The surface this binder covers is a largely nonpolar sheet of strands, flanked by helices and edged with polar and acidic side chains. It belongs to a DUF4252 domain-containing protein from Bacteroidaceae, and the sequence shown may be a single domain of that protein. The binder is a 68-residue minibinder that lays two helices against it. All structures and binding effects here are computed predictions, and none has been measured.

Target sequence: MKRMYILGALLWLCSFVTYAQENLFDRFSEMEGVTSVYVSKAMFSMMSDIKVDGLQLEGIGQKLESLQVLNSEKASVIQKLREAVTGFTPKHGYESLVRVRDDGEKVDILLKKHSNSINEFVVLADEPKEFTLIVITGRMSLQDIQDIIGEKKHK

Starting binder: MKKKKKKKALKAITTAVKALVDAIKDFKKKNENHDDPSDDFLEALPAIFETIVDLLSIIAEVVDDKDD

Substitutions always refer to the binder. Each mutant is made from the current lead, the best design so far, and compared with it.

How does K7->M + I24->L + V62->L affect the thermodynamic favourability of binding?

Result: It is predicted to go down, so the starting design remains the current lead. On the first helix, M7 gives up the lysine's contact with target D102, and K28 loses its hydrogen bond to the backbone of target S36. L24 still meets target V37 and V69, and L62 still meets V98. Removing a positive charge beside an aspartate may contribute.

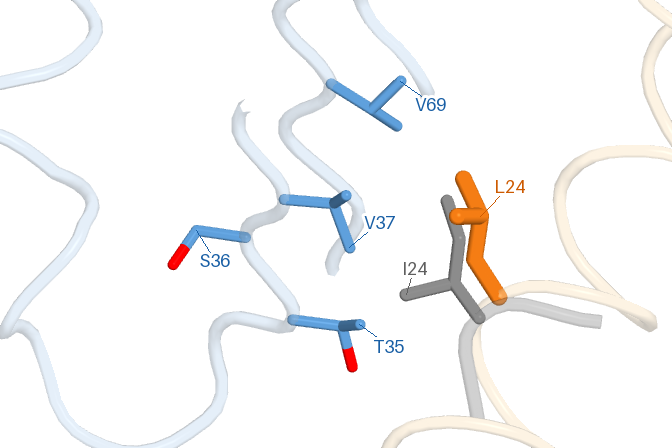
Binder I24->L beside target T35, S36, V37 and V69, with the old side chain gray, the new one orange and target residues blue. The close-ups each come from a single predicted structure, whose polar contacts are dashed; the text goes by what most predictions agree on, which may be fewer bonds.

Is K6->S + K28->L + V62->L enhancing, neutral or detrimental for affinity?

Result: Neutral in the prediction, and the lead stands. L28 only grazes target T35 and S36, and its side chain cannot form the lysine's hydrogen bond. S6 stays marginal to target V100, while L62 keeps V98. That hydrogen bond seems dispensable, although a new contact between binder L56 and target F121 could mask its loss.

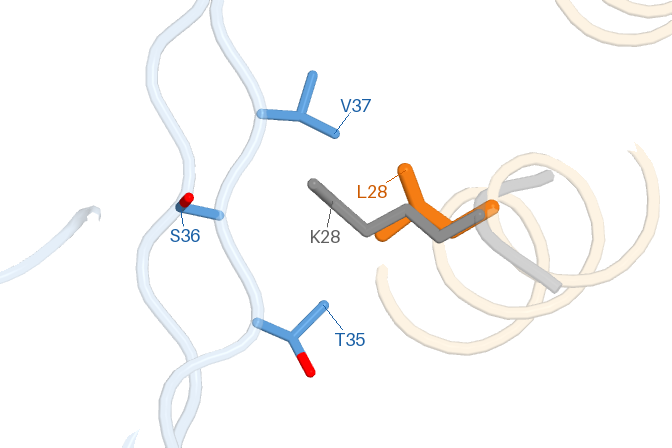
Binder K28->L with target T35, S36 and V37.

Is F41->I + F49->V + V62->A a favourable change for binding?

Result: It is predicted to be neither favourable nor harmful, and is not kept. On the second helix, V49 retains target M47 but trades G61 and L64 for F44 and L57. I41 still rests on target M43, and A62 lets go of V98. This nonpolar region appears able to repack around smaller side chains.

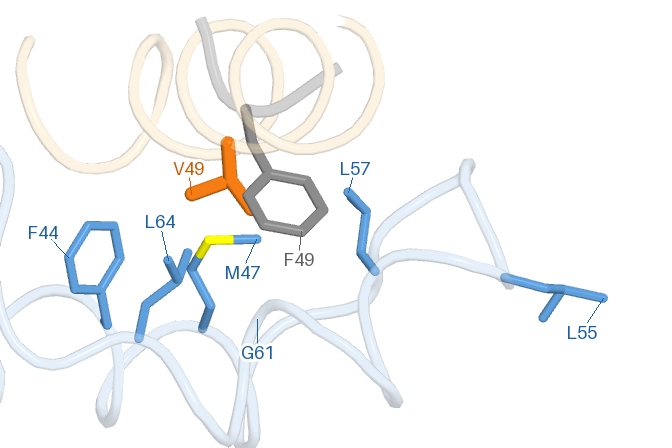
Binder F49->V among target F44, M47, L57, G61 and L64.

Does L20->N + F41->M + A60->I weaken or strengthen the binder's grip?

Result: It greatly weakens the predicted grip, and is dropped. The mutant has no reliable bound structure, so its contacts cannot be read. In the lead, L20 lies against target I134, F41 against M43, and A60 against I145 and Q146. A polar amide on the nonpolar sheet, or crowding at binder position 60, could be responsible.

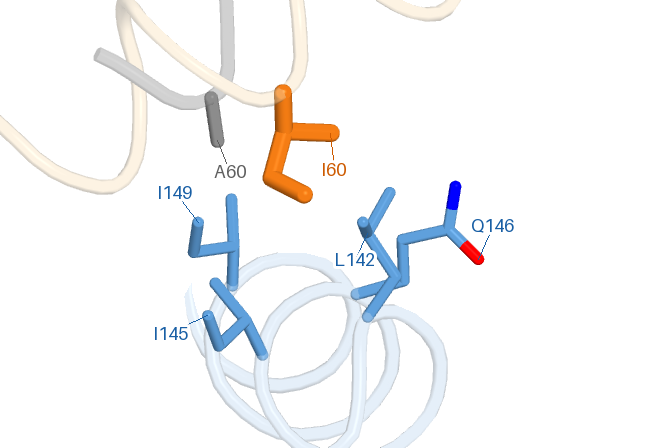
Binder A60->I with target L142, I145, Q146 and I149.

Does the L56->F + D64->P mutant hold onto the target as well as before?

Result: No, it is predicted to hold less well, and the lead is unchanged. F56 adds target F121 and I136 to the leucine's M140 and I145, while P64 loses a faint contact with Q146. On the first helix, binder K7, L10 and I13 all lose contacts. The larger ring may shift the binder, or proline may disturb the end of its helix.

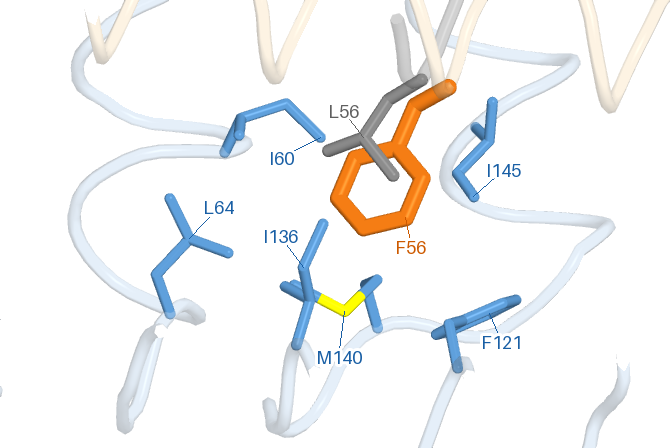
Binder L56->F with target F121, I136, M140 and I145.

Does K18->F + I59->L + E61->D make the binder stick better?

Result: No, modelled binding is worse, so it is set aside. F18 exchanges a salt bridge with target E130 for packing against A125 and E127. L59 keeps target I109, and D61 pairs with K153, but binder K7 and L10 slip off target D102. The acidic rim plausibly suits lysine better than an aromatic ring.

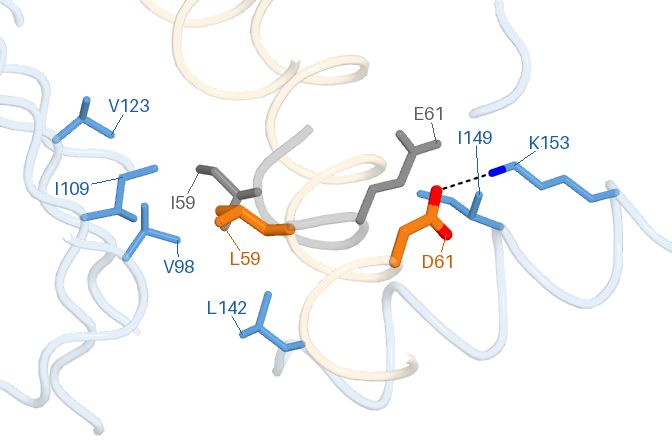
Binder I59->L + E61->D with target V98, I109, L142 and K153.

What does F27->W + F49->V + S57->D do to the favourability of binding?

Result: It goes up in the model, and this mutant becomes the current lead. W27 brushes target V37, where phenylalanine had no lasting contact. V49 keeps target M47 and L64 and swaps G61 for F44, while D57 stays against I149. Binder F41, L42 and L45 also find new nonpolar partners, suggesting a better seat for the second helix. F49->V appeared earlier in a neutral mutant, so it cannot be credited alone.

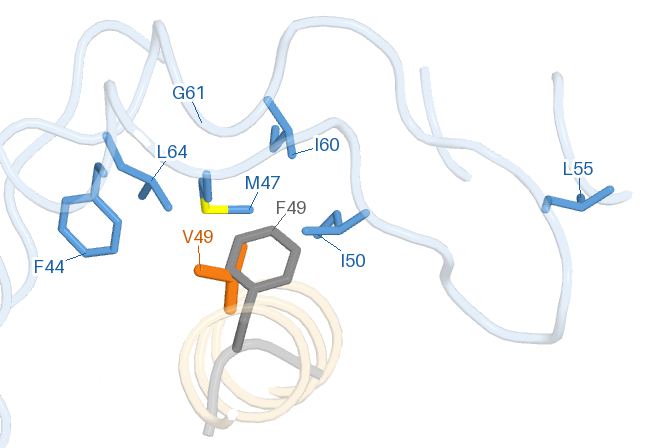
Binder F49->V among target F44, M47, G61 and L64.

How does T14->L + T51->S + D64->K rate for affinity: enhancing, neutral or detrimental?

Result: Enhancing, by prediction, and all three substitutions carry forward. Threonine hardly reached target V107 and E127, whereas L14 settles against both and against E105. S51 stays clear of the target, and K64 gives up the aspartate's hydrogen bond to target Q146. Leucine's longer nonpolar reach is a likely contributor, though it is not tested alone.

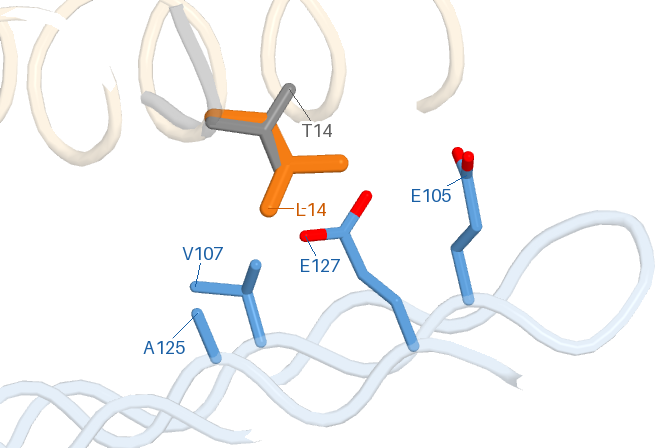
Binder T14->L with target E105, V107, A125 and E127.

Would I13->E + D54->M + A60->T be favourable for binding?

Result: No, it is predicted to be strongly unfavourable, and is discarded. E13 keeps target V107 but loses I109, and placing a carboxylate on this nonpolar patch probably costs it contact with water. T60 shifts from target L142 to I145 while keeping Q146. M54 makes no lasting contact.

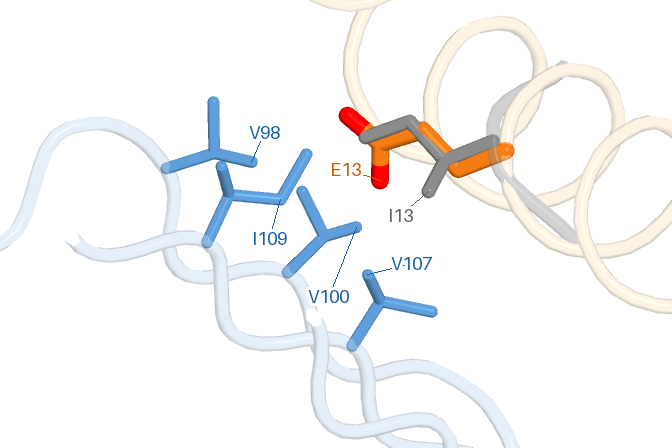
Binder I13->E with target V98, V100, V107 and I109.

Is the grip weaker or stronger with I13->W + L45->Q?

Result: Much weaker, as modelled, so the lead stays. W13 touches the same target V107 and I109 as isoleucine. Q45 leaves target F44 and M47 for I50, and binder V49 loses target F44 and L64. A polar side chain may unsettle this nonpolar cluster, and the tryptophan's bulk may add strain.

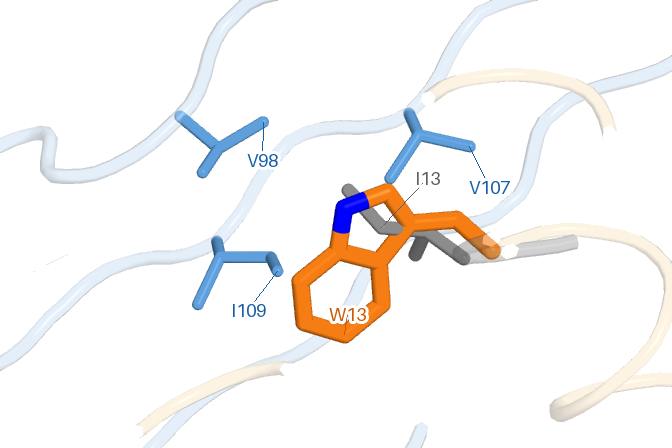
Binder I13->W with target V98, V107 and I109.

Does the binder hold on as well with I13->V + L42->W?

Result: No, its predicted hold is poorer, and neither substitution is kept. The shorter V13 reaches target V107 but not I109. W42 keeps target M46 and trades M43 for I50, while binder F41 and V49 shed contacts. The large ring may displace its neighbours on the second helix.

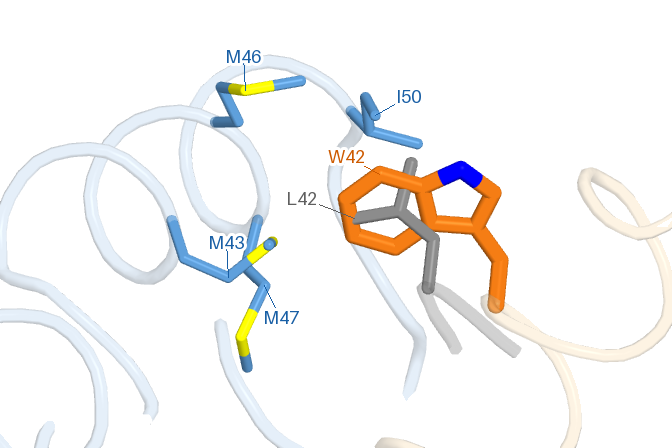
Binder L42->W with target M43, M46, M47 and I50.

Does V17->L + A60->I + E61->Q help the binder stick?

Result: No, it makes predicted binding worse, and the lead holds. L17 meets target T132 and I134, just as valine does. I60 moves from target L142 to I145, and Q61 loses a glancing contact with Q146. Binder V49 and I52 lose contacts too, consistent with extra bulk pushing the second helix out of place.

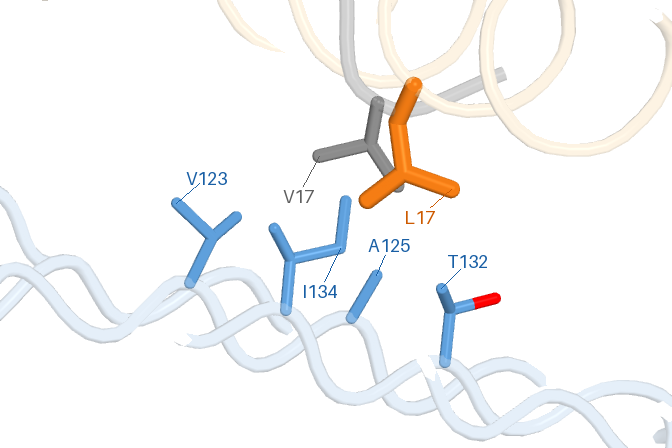
Binder V17->L with target V123, A125, T132 and I134.

How does binding favourability respond to V21->F + L42->A + I48->G?

Result: It falls steeply in the prediction, and the mutant is dropped. F21 spreads from target N71 onto T35 and V69, but binder K25 loses its salt bridge to target E73. A42 abandons target M43 and M46, and G48 no longer brushes L67. Lost packing and glycine's tendency to loosen helices may outweigh the ring's added contacts.

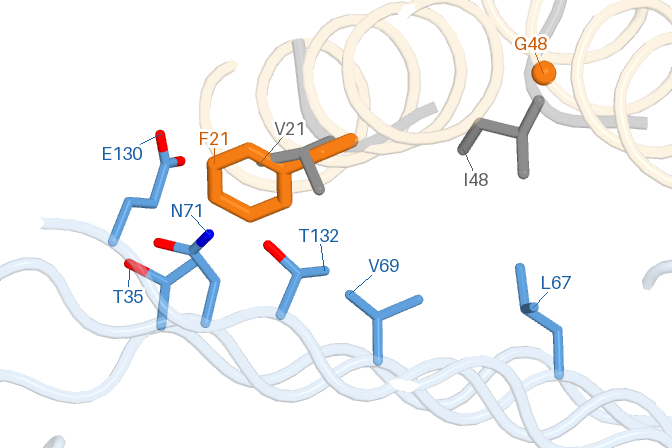
Binder V21->F + I48->G with target T35, L67, V69 and N71.

Is the effect of P46->R + L55->V on affinity enhancing, neutral or detrimental?

Result: Strongly detrimental, as computed, so nothing carries forward. R46 lies against target V52, where proline only skimmed I50. V55 remains marginal to target V123 and I136 and loses I134. These small changes hardly explain the size of the drop, though the original residues may help shape the second helix.

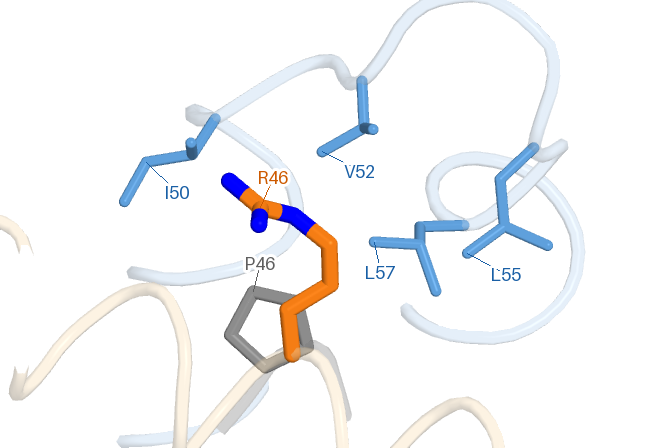
Binder P46->R with target I50, V52, L55 and L57.

Does K6->Y + V21->Q + E61->Y count as a favourable change?

Result: No, the prediction is very unfavourable, and the lead is retained. Q21 leaves target N71 for E130 and T132, hydrogen bonding to the latter. Y6 loses target V100, and Y61 merely grazes Q146. Binder K7 and L10 come away from target D102, suggesting a displaced first helix for which the new bond cannot compensate.

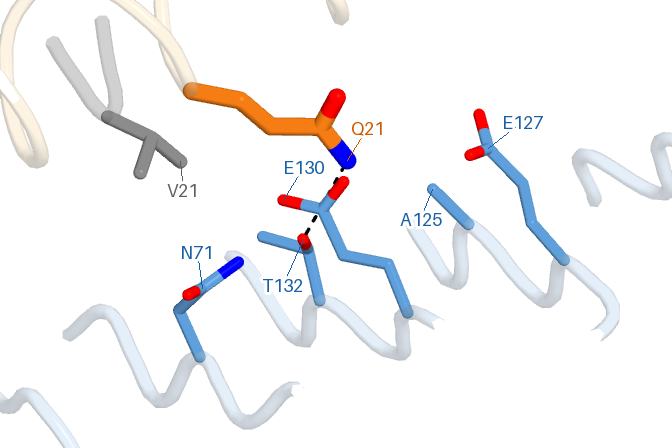
Binder V21->Q with target N71, E130 and T132.

Does K6->R + I24->A loosen or tighten the grip?

Result: It is predicted to tighten it, making this mutant the current lead. R6 keeps target V100 and adds a salt bridge to D102 and a hydrogen bond to the backbone of R101, a combination suited to arginine's broad charged tip. A24 retains target V37 but releases V69. Binder L20 now reaches target L67, and W27 rests on V37 and V39, perhaps because alanine lets the helix sit closer. Either substitution, or both, could account for the gain.

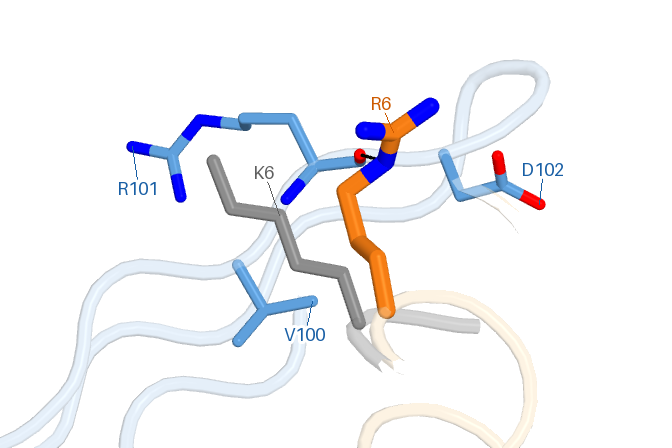
Binder K6->R with target V100, R101 and D102.

Does L20->A + A24->G + L56->Y preserve the hold on the target?

Result: No, the modelled hold is far weaker, and the mutant is discarded. A20 loses target L67 and scarcely touches I134, while G24 only skims V37. Y56 trades target L142 for I136 and M140, bringing a hydroxyl into a nonpolar pocket. Hollowing out one helix while crowding the other is a plausible cause.

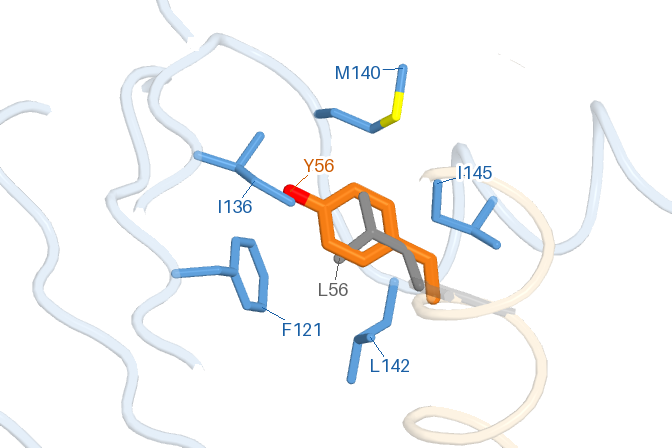
Binder L56->Y with target F121, I136, M140, L142 and I145.

Does the binder stick any better with I13->L + V17->I?

Result: No, predicted binding stays roughly level, and the lead is kept. L13 holds target V107 but loses I109. I17 keeps target T132 and exchanges I134 for V107, V123 and A125. The sheet seems to accept these similar aliphatic side chains, though a gain could be cancelling a loss.

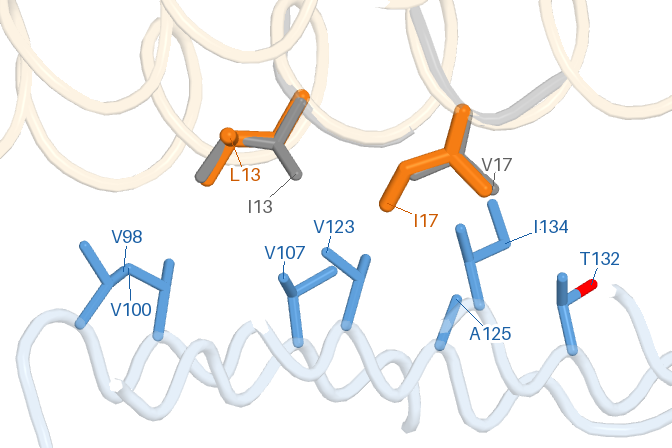
Binder I13->L + V17->I with target V107, V123, A125, T132 and I134.

How is the favourability of binding affected by R6->H + I13->Y + L56->I?

Result: It is computed to go down, leaving the lead in place. H6 loses arginine's salt bridge and hydrogen bond and hardly touches target V100. Y13 extends onto target V98 and V100, while I56 keeps F121 and I145 but loses L142. The tyrosine's wider coverage apparently cannot offset the other changes.

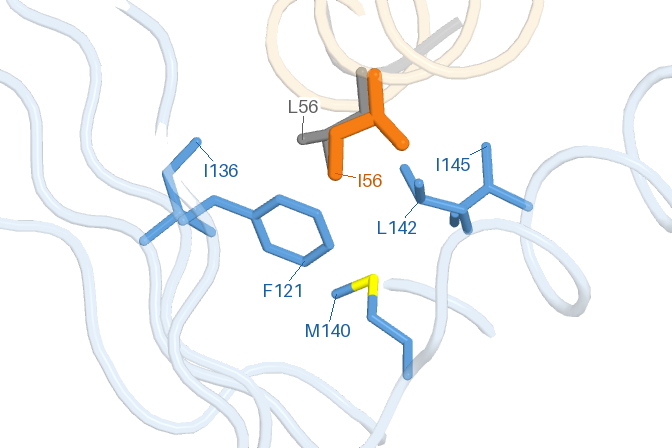
Binder L56->I with target F121, I136, M140, L142 and I145.

The best design overall carries K6->R + T14->L + I24->A + F27->W + F49->V + T51->S + S57->D + D64->K. Its modelled interface is confident, and its predicted binding is far better than that of the starting design.

Final binder: MKKKKRKKALKAILTAVKALVDAAKDWKKKNENHDDPSDDFLEALPAIVESIVDLLDIIAEVVKDKDD

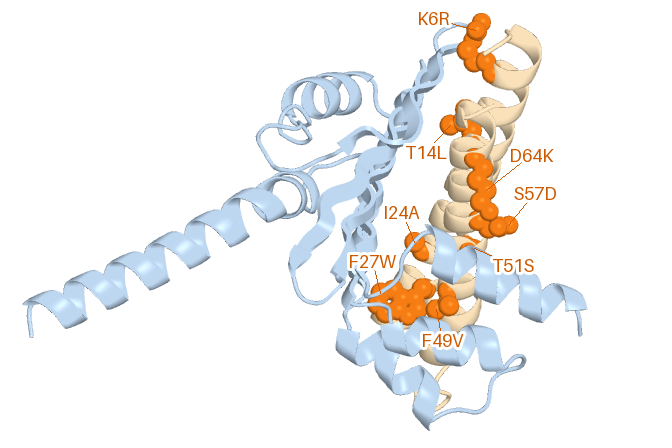
The whole final complex, with the target pale blue, the binder pale orange and side chains that differ from the start shown as orange spheres.

What does this target want from a binder? Every mutant combines substitutions, so preferences at single positions are inferences. Over the sheet, the predictions favour aliphatic side chains at binder positions 10, 13, 14, 17 and 20, covering target V100, V107, I109 and I134, and a compact valine at 21. Alanine at 24 and tryptophan at 27 suit the patch around target V37 and V39. At the acidic rim, the favoured design has positive charges: R6 and K7 by target D102 and D103, and K18 by E127 and E130.

On the second helix, the predictions favour nonpolar L42, L45, V49 and I52 against the region around target F44, M46 and M47. They also favour leucine at 56 against target F121, L142 and I145, and a small alanine at 60. Binder D57 and K64 hydrogen bond to target Q146 in the final model.

The predictions argue against polar side chains at binder positions 13, 20, 21 and 45, aromatic bulk at 13, 21, 42 and 56, larger residues at 60, and glycine within the helices. They also argue for caution in changing P46 and L55 together. Extra contacts from one larger side chain often accompany losses elsewhere, so the designs predicted to bind best are those that keep both helices seated.